Engineer: The target is competence protein J (ComJ): MENSKNQMVDLLISHNQILVRSRAYSEKLSQWGKENIEQGAVIHKDYVIFDPLPEEAFGANVFLKLTDNFVMDENTQRCIVTPFYINNSNNVEVASAAEQFKINIKFDTSLYDLYYEICEDDEVFYKFTFVPAEIPTVAKYLMDDPWGGEKDKALKLGFL

The starting design is a 68-residue minibinder: SETEGMSEEELLEFFKRQRERRRRLYTEFRKMMYDLGVHDEDAIIEMFYAILVAGGEDEVERLLKEYQ

Folding the sequences together gives this model.
Amino acid sequence: MENSKNQMVDLLISHNQILVRSRAYSEKLSQWGKENIEQGAVIHKDYVIFDPLPEEAFGANVFLKLTDNFVMDENTQRCIVTPFYINNSNNVEVASAAEQFKINIKFDTSLYDLYYEICEDDEVFYKFTFVPAEIPTVAKYLMDDPWGGEKDKALKLGFL
Amino acid sequence: SETEGMSEEELLEFFKRQRERRRRLYTEFRKMMYDLGVHDEDAIIEMFYAILVAGGEDEVERLLKEYQ
């Protein structure tokens, strides 16, 4: 279902990264330090990078949603929430190292809780949910996971 | 183009078939690269993705046919 609040893409995921950004590609912001690798994310205000599953399916469905209430998918195996700032509502992208797609959802405000989900049913798929926020959330895991995530454990911001 | 007018269910099935096609093409592409003496798995995957982005699955298939 695609409309002003939902979008789906088939994203080629390369170099073990999937990104949501409100600005153009930045090599500097794309750097991973040791602690970023350990936590599975690099979190900047308008440029967030997540570590997807290492299993390669040569692409995956990525679902994008704007809503007032986050609902975790029943197939979710990892869930991370981060603060996310939109500094240009017409330049928000979901990307990998191989390609990028403009997110066509209309973002009316500048600050969101961004929920990242790794899901698996027949195939691995990804969900990004944007929830308007008044103050920046603490970045954290929302569930225990097999990759070291622990429910409510905080993630650190920036290059580490 | 070919996805125009598809329902969500049709689009999901189309993407699934496209990914199945990519997996089959990669299997053959990797085999070709090994025959040509390229055994670096990271290099093979990177080259496969570069071709996919530049010309799609049809371009990979064309290269495989020319090799055979």

How does it sit?

Analyst: All structures and binding outcomes here are computer predictions, not measurements. On the binder's first helix, Leu11 and Leu12 cover target Met8, Arg19 and Arg22 form salt bridges with target Asp10, and Tyr26 rests on target Phe58. On its second helix, Phe48 and Tyr49 meet that same ring, while Glu46 hydrogen-bonds to target His15.

Engineer: What happens with serine in place of the binder's Glu8 and phenylalanine in place of its Leu11?

Analyst: Predicted affinity falls sharply. Glu8 only grazes target Phe63, whereas Leu11 lies against target Met8, where a rigid ring may fit poorly. The variant has no reliable placement to confirm that.

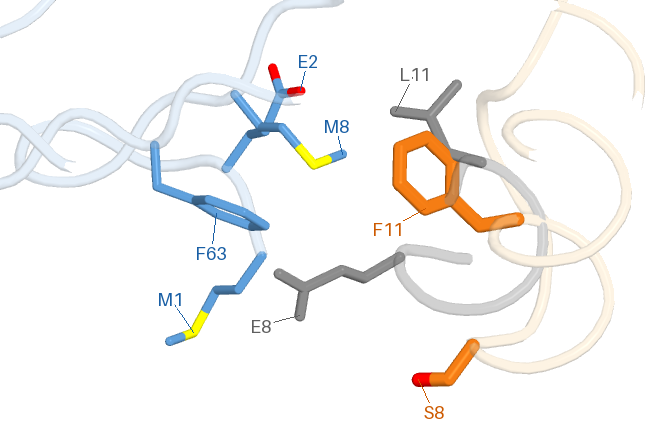
Phenylalanine for Leu11 and serine for Glu8, overlaid on the earlier pose, with old side chains gray, new ones orange, and target residues including Met8 and Phe63 blue. These views use one predicted model apiece and draw its polar contacts as dashes; the text counts only contacts that most of the models share.

Engineer: From the start again, what about proline in place of Thr27 and glutamate in place of Ala43?

Analyst: Predicted affinity rises, making this the parent, the design that later changes build on. Neither position steadily touches ComJ, so direct contacts don't explain it. Elsewhere, binder Tyr49 gains packing against target Leu12 and Ala98, and binder Val53 against target Glu99, though binder Lys16 loses its salt bridge.

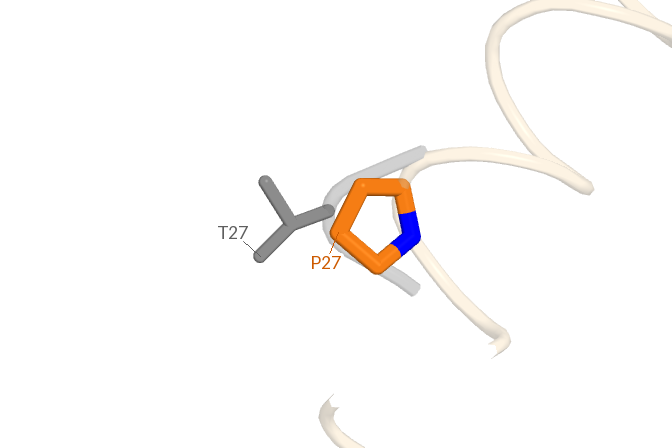
Proline for Thr27, with no target residue near enough to draw.

Engineer: And tyrosine in place of Phe15, arginine in place of Tyr49 and glutamate in place of Val53?

Analyst: There is a large fall in predicted affinity. Glu53 puts negative charge beside target Glu99, suggesting repulsion. Position 49 also loses target Leu12, and position 15 loses target Val9, so the cost may be shared.

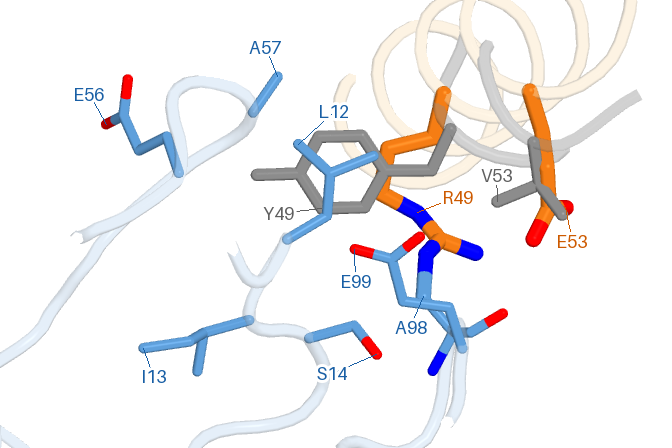
Arginine for Tyr49 and glutamate for Val53, near target Leu12, Ala98 and Glu99.

Engineer: How about methionine in place of Phe15 and leucine in place of Val53?

Analyst: Predicted affinity falls steeply. Met15 trades target Val9 for Met8, Leu53 adds target Leu12, and binder Phe48 leaves target Phe58. Both changes remain hydrophobic, so shape may be what matters.

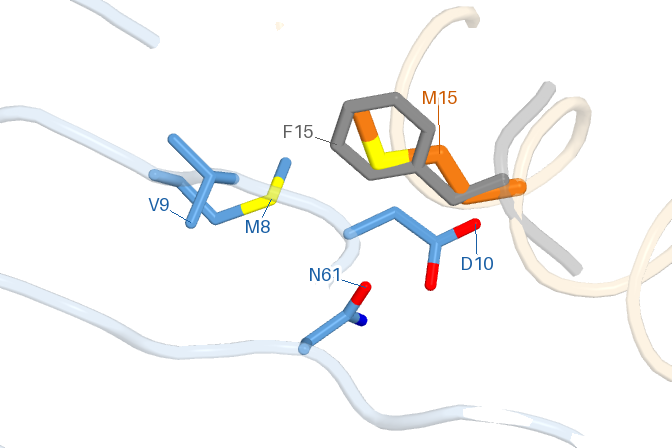
Methionine for Phe15, beside target Met8, Val9 and Asp10.

Engineer: What comes of proline in place of Arg23 and phenylalanine in place of Tyr49?

Analyst: Predicted affinity falls far below the parent's. Arg23 ordinarily touches target Phe58, and Tyr49 target Leu12, Ser14 and Ala98, but the new contacts are uncertain. Proline lacks a backbone hydrogen-bond donor and may distort the helix here, though this step doesn't isolate it.

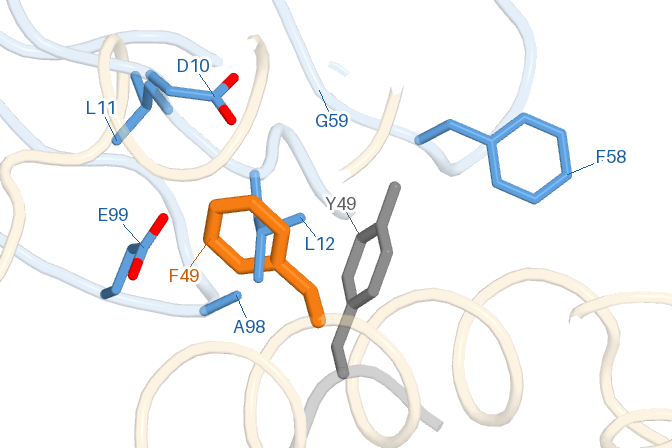
Phenylalanine for Tyr49, overlaid on the parent's pose near target Leu12 and Ala98.

Engineer: Suppose we have tyrosine in place of Phe15 and histidine in place of Arg23?

Analyst: Predicted affinity holds about level, and the parent stays. Tyr15 keeps target Val9 and Asp10, while His23 keeps target Phe58 and adds Ala57. This suggests the earlier loss involving Tyr15 owes more to its companion changes.

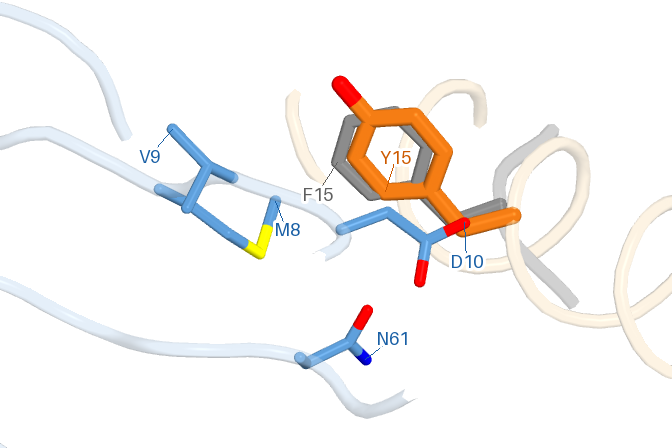
Tyrosine for Phe15, beside target Val9 and Asp10.

Engineer: What about leucine in place of both Phe15 and Arg22?

Analyst: Predicted affinity falls heavily, with no dependable pose. In the parent, both touch target Asp10, and Arg22 also hydrogen-bonds to the backbone of target Phe58. Leucine can supply neither that bond nor a salt bridge, a likely part of the cost.

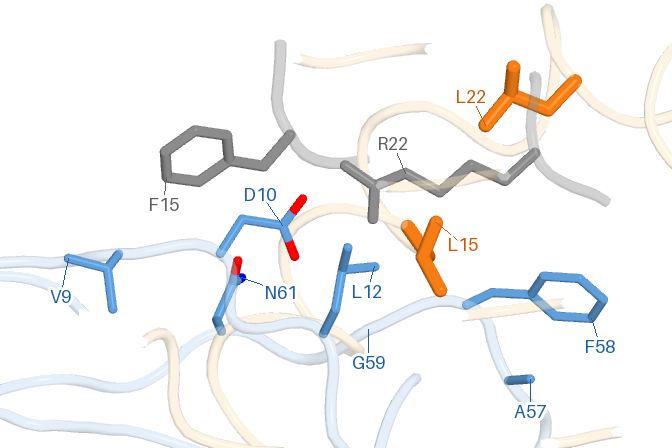
Leucine for Arg22 and Phe15, overlaid on the parent's pose near target Asp10 and Phe58.

Engineer: And leucine in place of Ser7, with tyrosine in place of Glu46?

Analyst: Predicted affinity falls. Position 7, in a loop, gives up only a faint touch on target Met1. Position 46 loses its hydrogen bond and packing with target His15, which probably matters more.

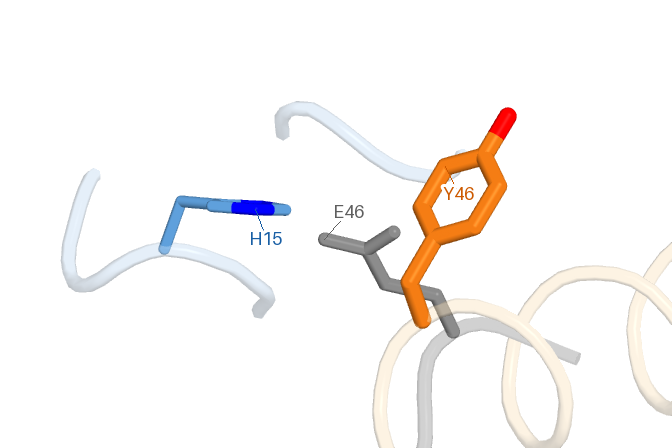
Tyrosine for Glu46, with target His15.

Engineer: Next comes aspartate in place of Glu8, phenylalanine in place of Arg19 and methionine in place of Phe48. What follows?

Analyst: A steep fall in predicted affinity, and no trustworthy placement. The parent's Arg19 pairs with target Asp10 and Glu123 and hydrogen-bonds to target Asn61, which phenylalanine cannot reproduce. The other changes may also disturb packing on target Met1 and Phe58.

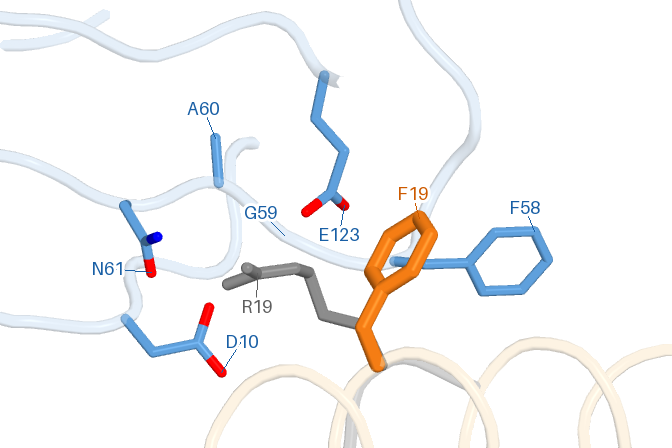
Phenylalanine for Arg19, overlaid on the parent's pose near target Asp10, Asn61 and Glu123.

Engineer: How do tyrosine in place of Phe48, arginine in place of Tyr49 and alanine in place of Val60 fare?

Analyst: Together they make predicted affinity fall. Tyr48 loses target Phe58, and Arg49 keeps target Ser14 but loses Leu12 and Ala98. Position 60 has no steady target contact either way. Reduced hydrophobic packing is a plausible cause.

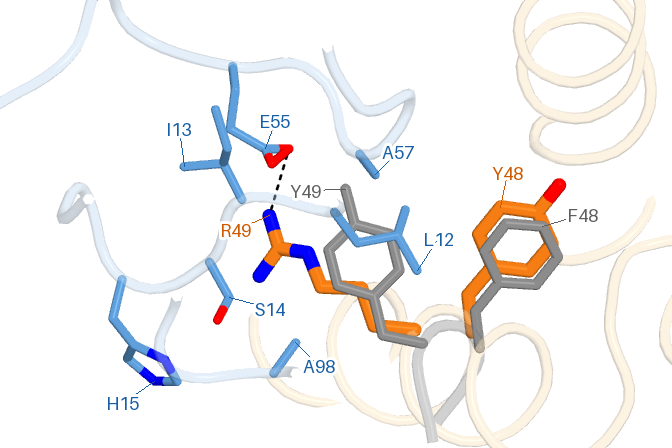
Arginine for Tyr49 and tyrosine for Phe48, near target Leu12, Ser14 and Ala98.

Engineer: What about tryptophan in place of Arg19 and methionine in place of Arg22?

Analyst: Predicted affinity falls sharply, and the binding arrangement becomes uncertain. Neither replacement can form the arginines' salt bridges to target Asp10. Bulk apparently cannot substitute for charge at this acidic patch.

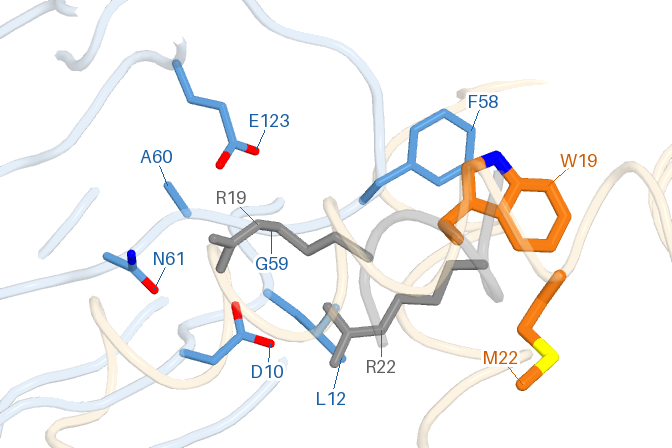
Tryptophan for Arg19 and methionine for Arg22, overlaid on the parent's pose near target Asp10 and Phe58.

Engineer: And alanine in place of Arg23, with glutamate in place of Asp42?

Analyst: Predicted affinity rises, and both carry forward. Ala23 still touches target Phe58, Glu42 makes no steady contact, and binder Tyr49 gains a hydrogen bond to target Glu55. Both new residues suit helices, which may help, but their effects can't be separated.

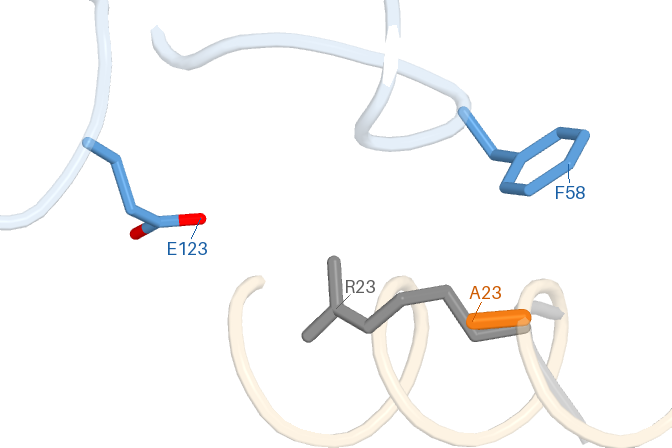
Alanine for Arg23, near target Phe58 and Glu123.

Engineer: What of isoleucine in place of Leu12, arginine in place of Gln18 and aspartate in place of Glu46?

Analyst: Predicted affinity rises, giving a new parent. Arg18 forms a salt bridge with target Asp10, where glutamine has no steady contact. Ile12 retains target Met8 and Phe63, and Asp46 retains target His15, which binder Glu42 now also touches. The added charge pair may contribute, though no change is isolated.

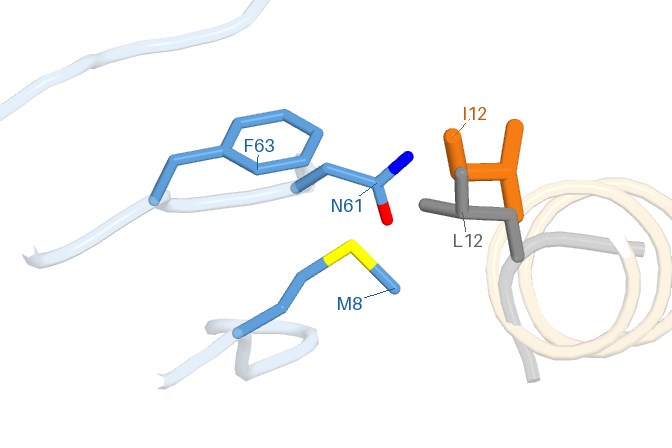
Isoleucine for binder Leu12, beside target Met8 and Phe63.

Engineer: Then proline in place of Glu8 and asparagine in place of Asp46?

Analyst: This step brings a fall in predicted affinity. Pro8 keeps target Met1 but loses Phe63. Asn46 loses the hydrogen bond to target His15, and binder Glu42 stops packing there, suggesting that histidine prefers a carboxylate to a neutral amide.

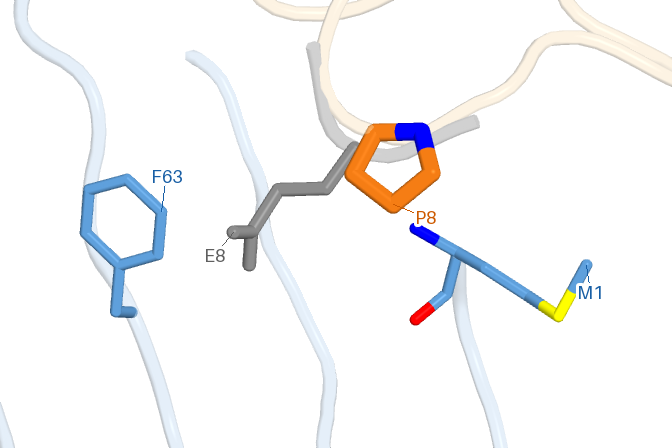
Proline for Glu8, near target Met1 and Phe63.

Engineer: How about glutamine in place of Glu42, with phenylalanine in place of both Ile45 and Tyr49?

Analyst: Predicted affinity falls. Gln42 still touches target His15 but lacks the hydrogen bond Glu42 can make. Phe45 keeps target Phe58, and Phe49 adds target Ile13, so extra packing seemingly doesn't compensate.

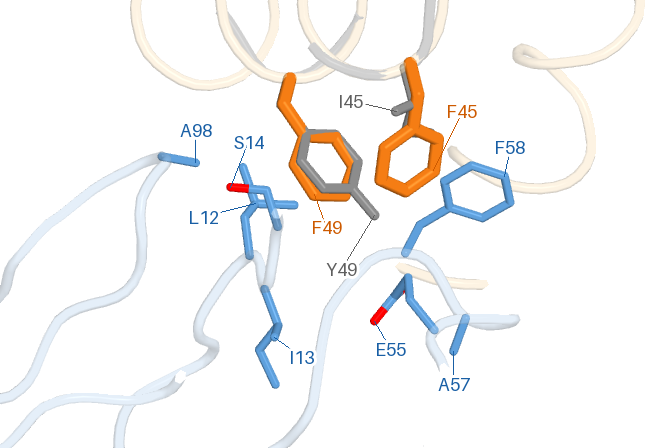
Phenylalanine for Tyr49 and Ile45, near target Leu12, Ile13 and Phe58.

Engineer: And valine in place of Tyr26, with tyrosine in place of Asp46?

Analyst: Predicted affinity falls a long way. Tyr46 touches target His15 without hydrogen-bonding, and binder Glu42 loses its packing there. The smaller Val26 still reaches target Phe58, but binder Ile45 no longer does. Both patches appear to suffer.

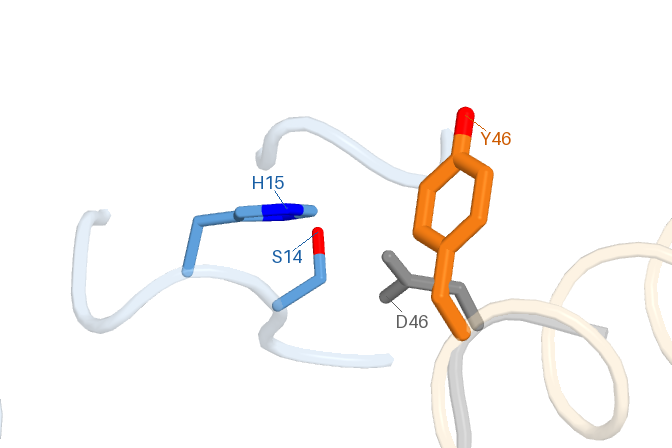
Tyrosine for Asp46, beside target Ser14 and His15.

Engineer: What happens with arginine in place of both Ile12 and Tyr49?

Analyst: Predicted affinity falls. Arg12 keeps target Met8 and Phe63, but its charge probably suits these nonpolar neighbours poorly. Arg49 gains a hydrogen bond to the backbone of target Ile13 while losing target Phe58.

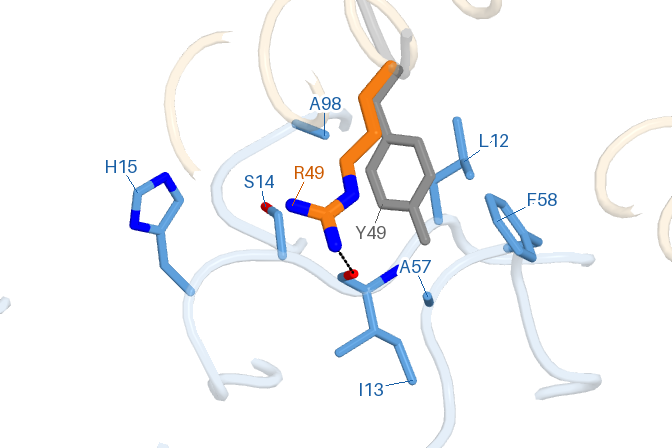
Arginine for Tyr49, near target Leu12, Ile13 and Phe58.

Engineer: Which design is best overall?

Analyst: The current parent, with predicted affinity far above the start and a confidently modelled interface. It carries Ile12, Arg18, Ala23, Pro27, Glu42, Glu43 and Asp46: SETEGMSEEELIEFFKRRRERRARLYPEFRKMMYDLGVHDEEEIIDMFYAILVAGGEDEVERLLKEYQ

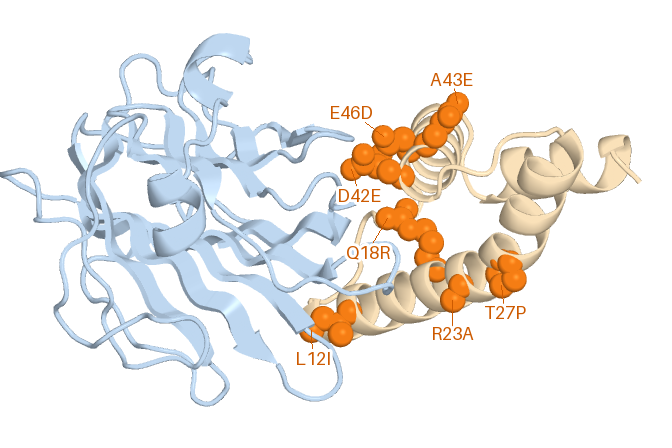
The final complex, with ComJ pale blue, the binder pale orange and side chains that differ from the start as orange spheres.

Engineer: So what does this target want from a binder?

Analyst: The predictions favor arginines at binder positions 18, 19 and 22 around target Asp10, with Arg19 also reaching target Glu123, and acidic side chains at 42 and 46 beside target His15. They favor hydrophobic residues at 11 and 12 over target Met8, and an aromatic ring at 15. Binder Tyr26, Ile45, Phe48 and Tyr49 surround target Phe58, and a small alanine suffices at 23.

Most evidence comes from combined changes, but it argues against nonpolar replacements at 19 and 22, arginine at 12 or 49, tyrosine or asparagine at 46, proline at 23, and negative charge at 53 facing target Glu99.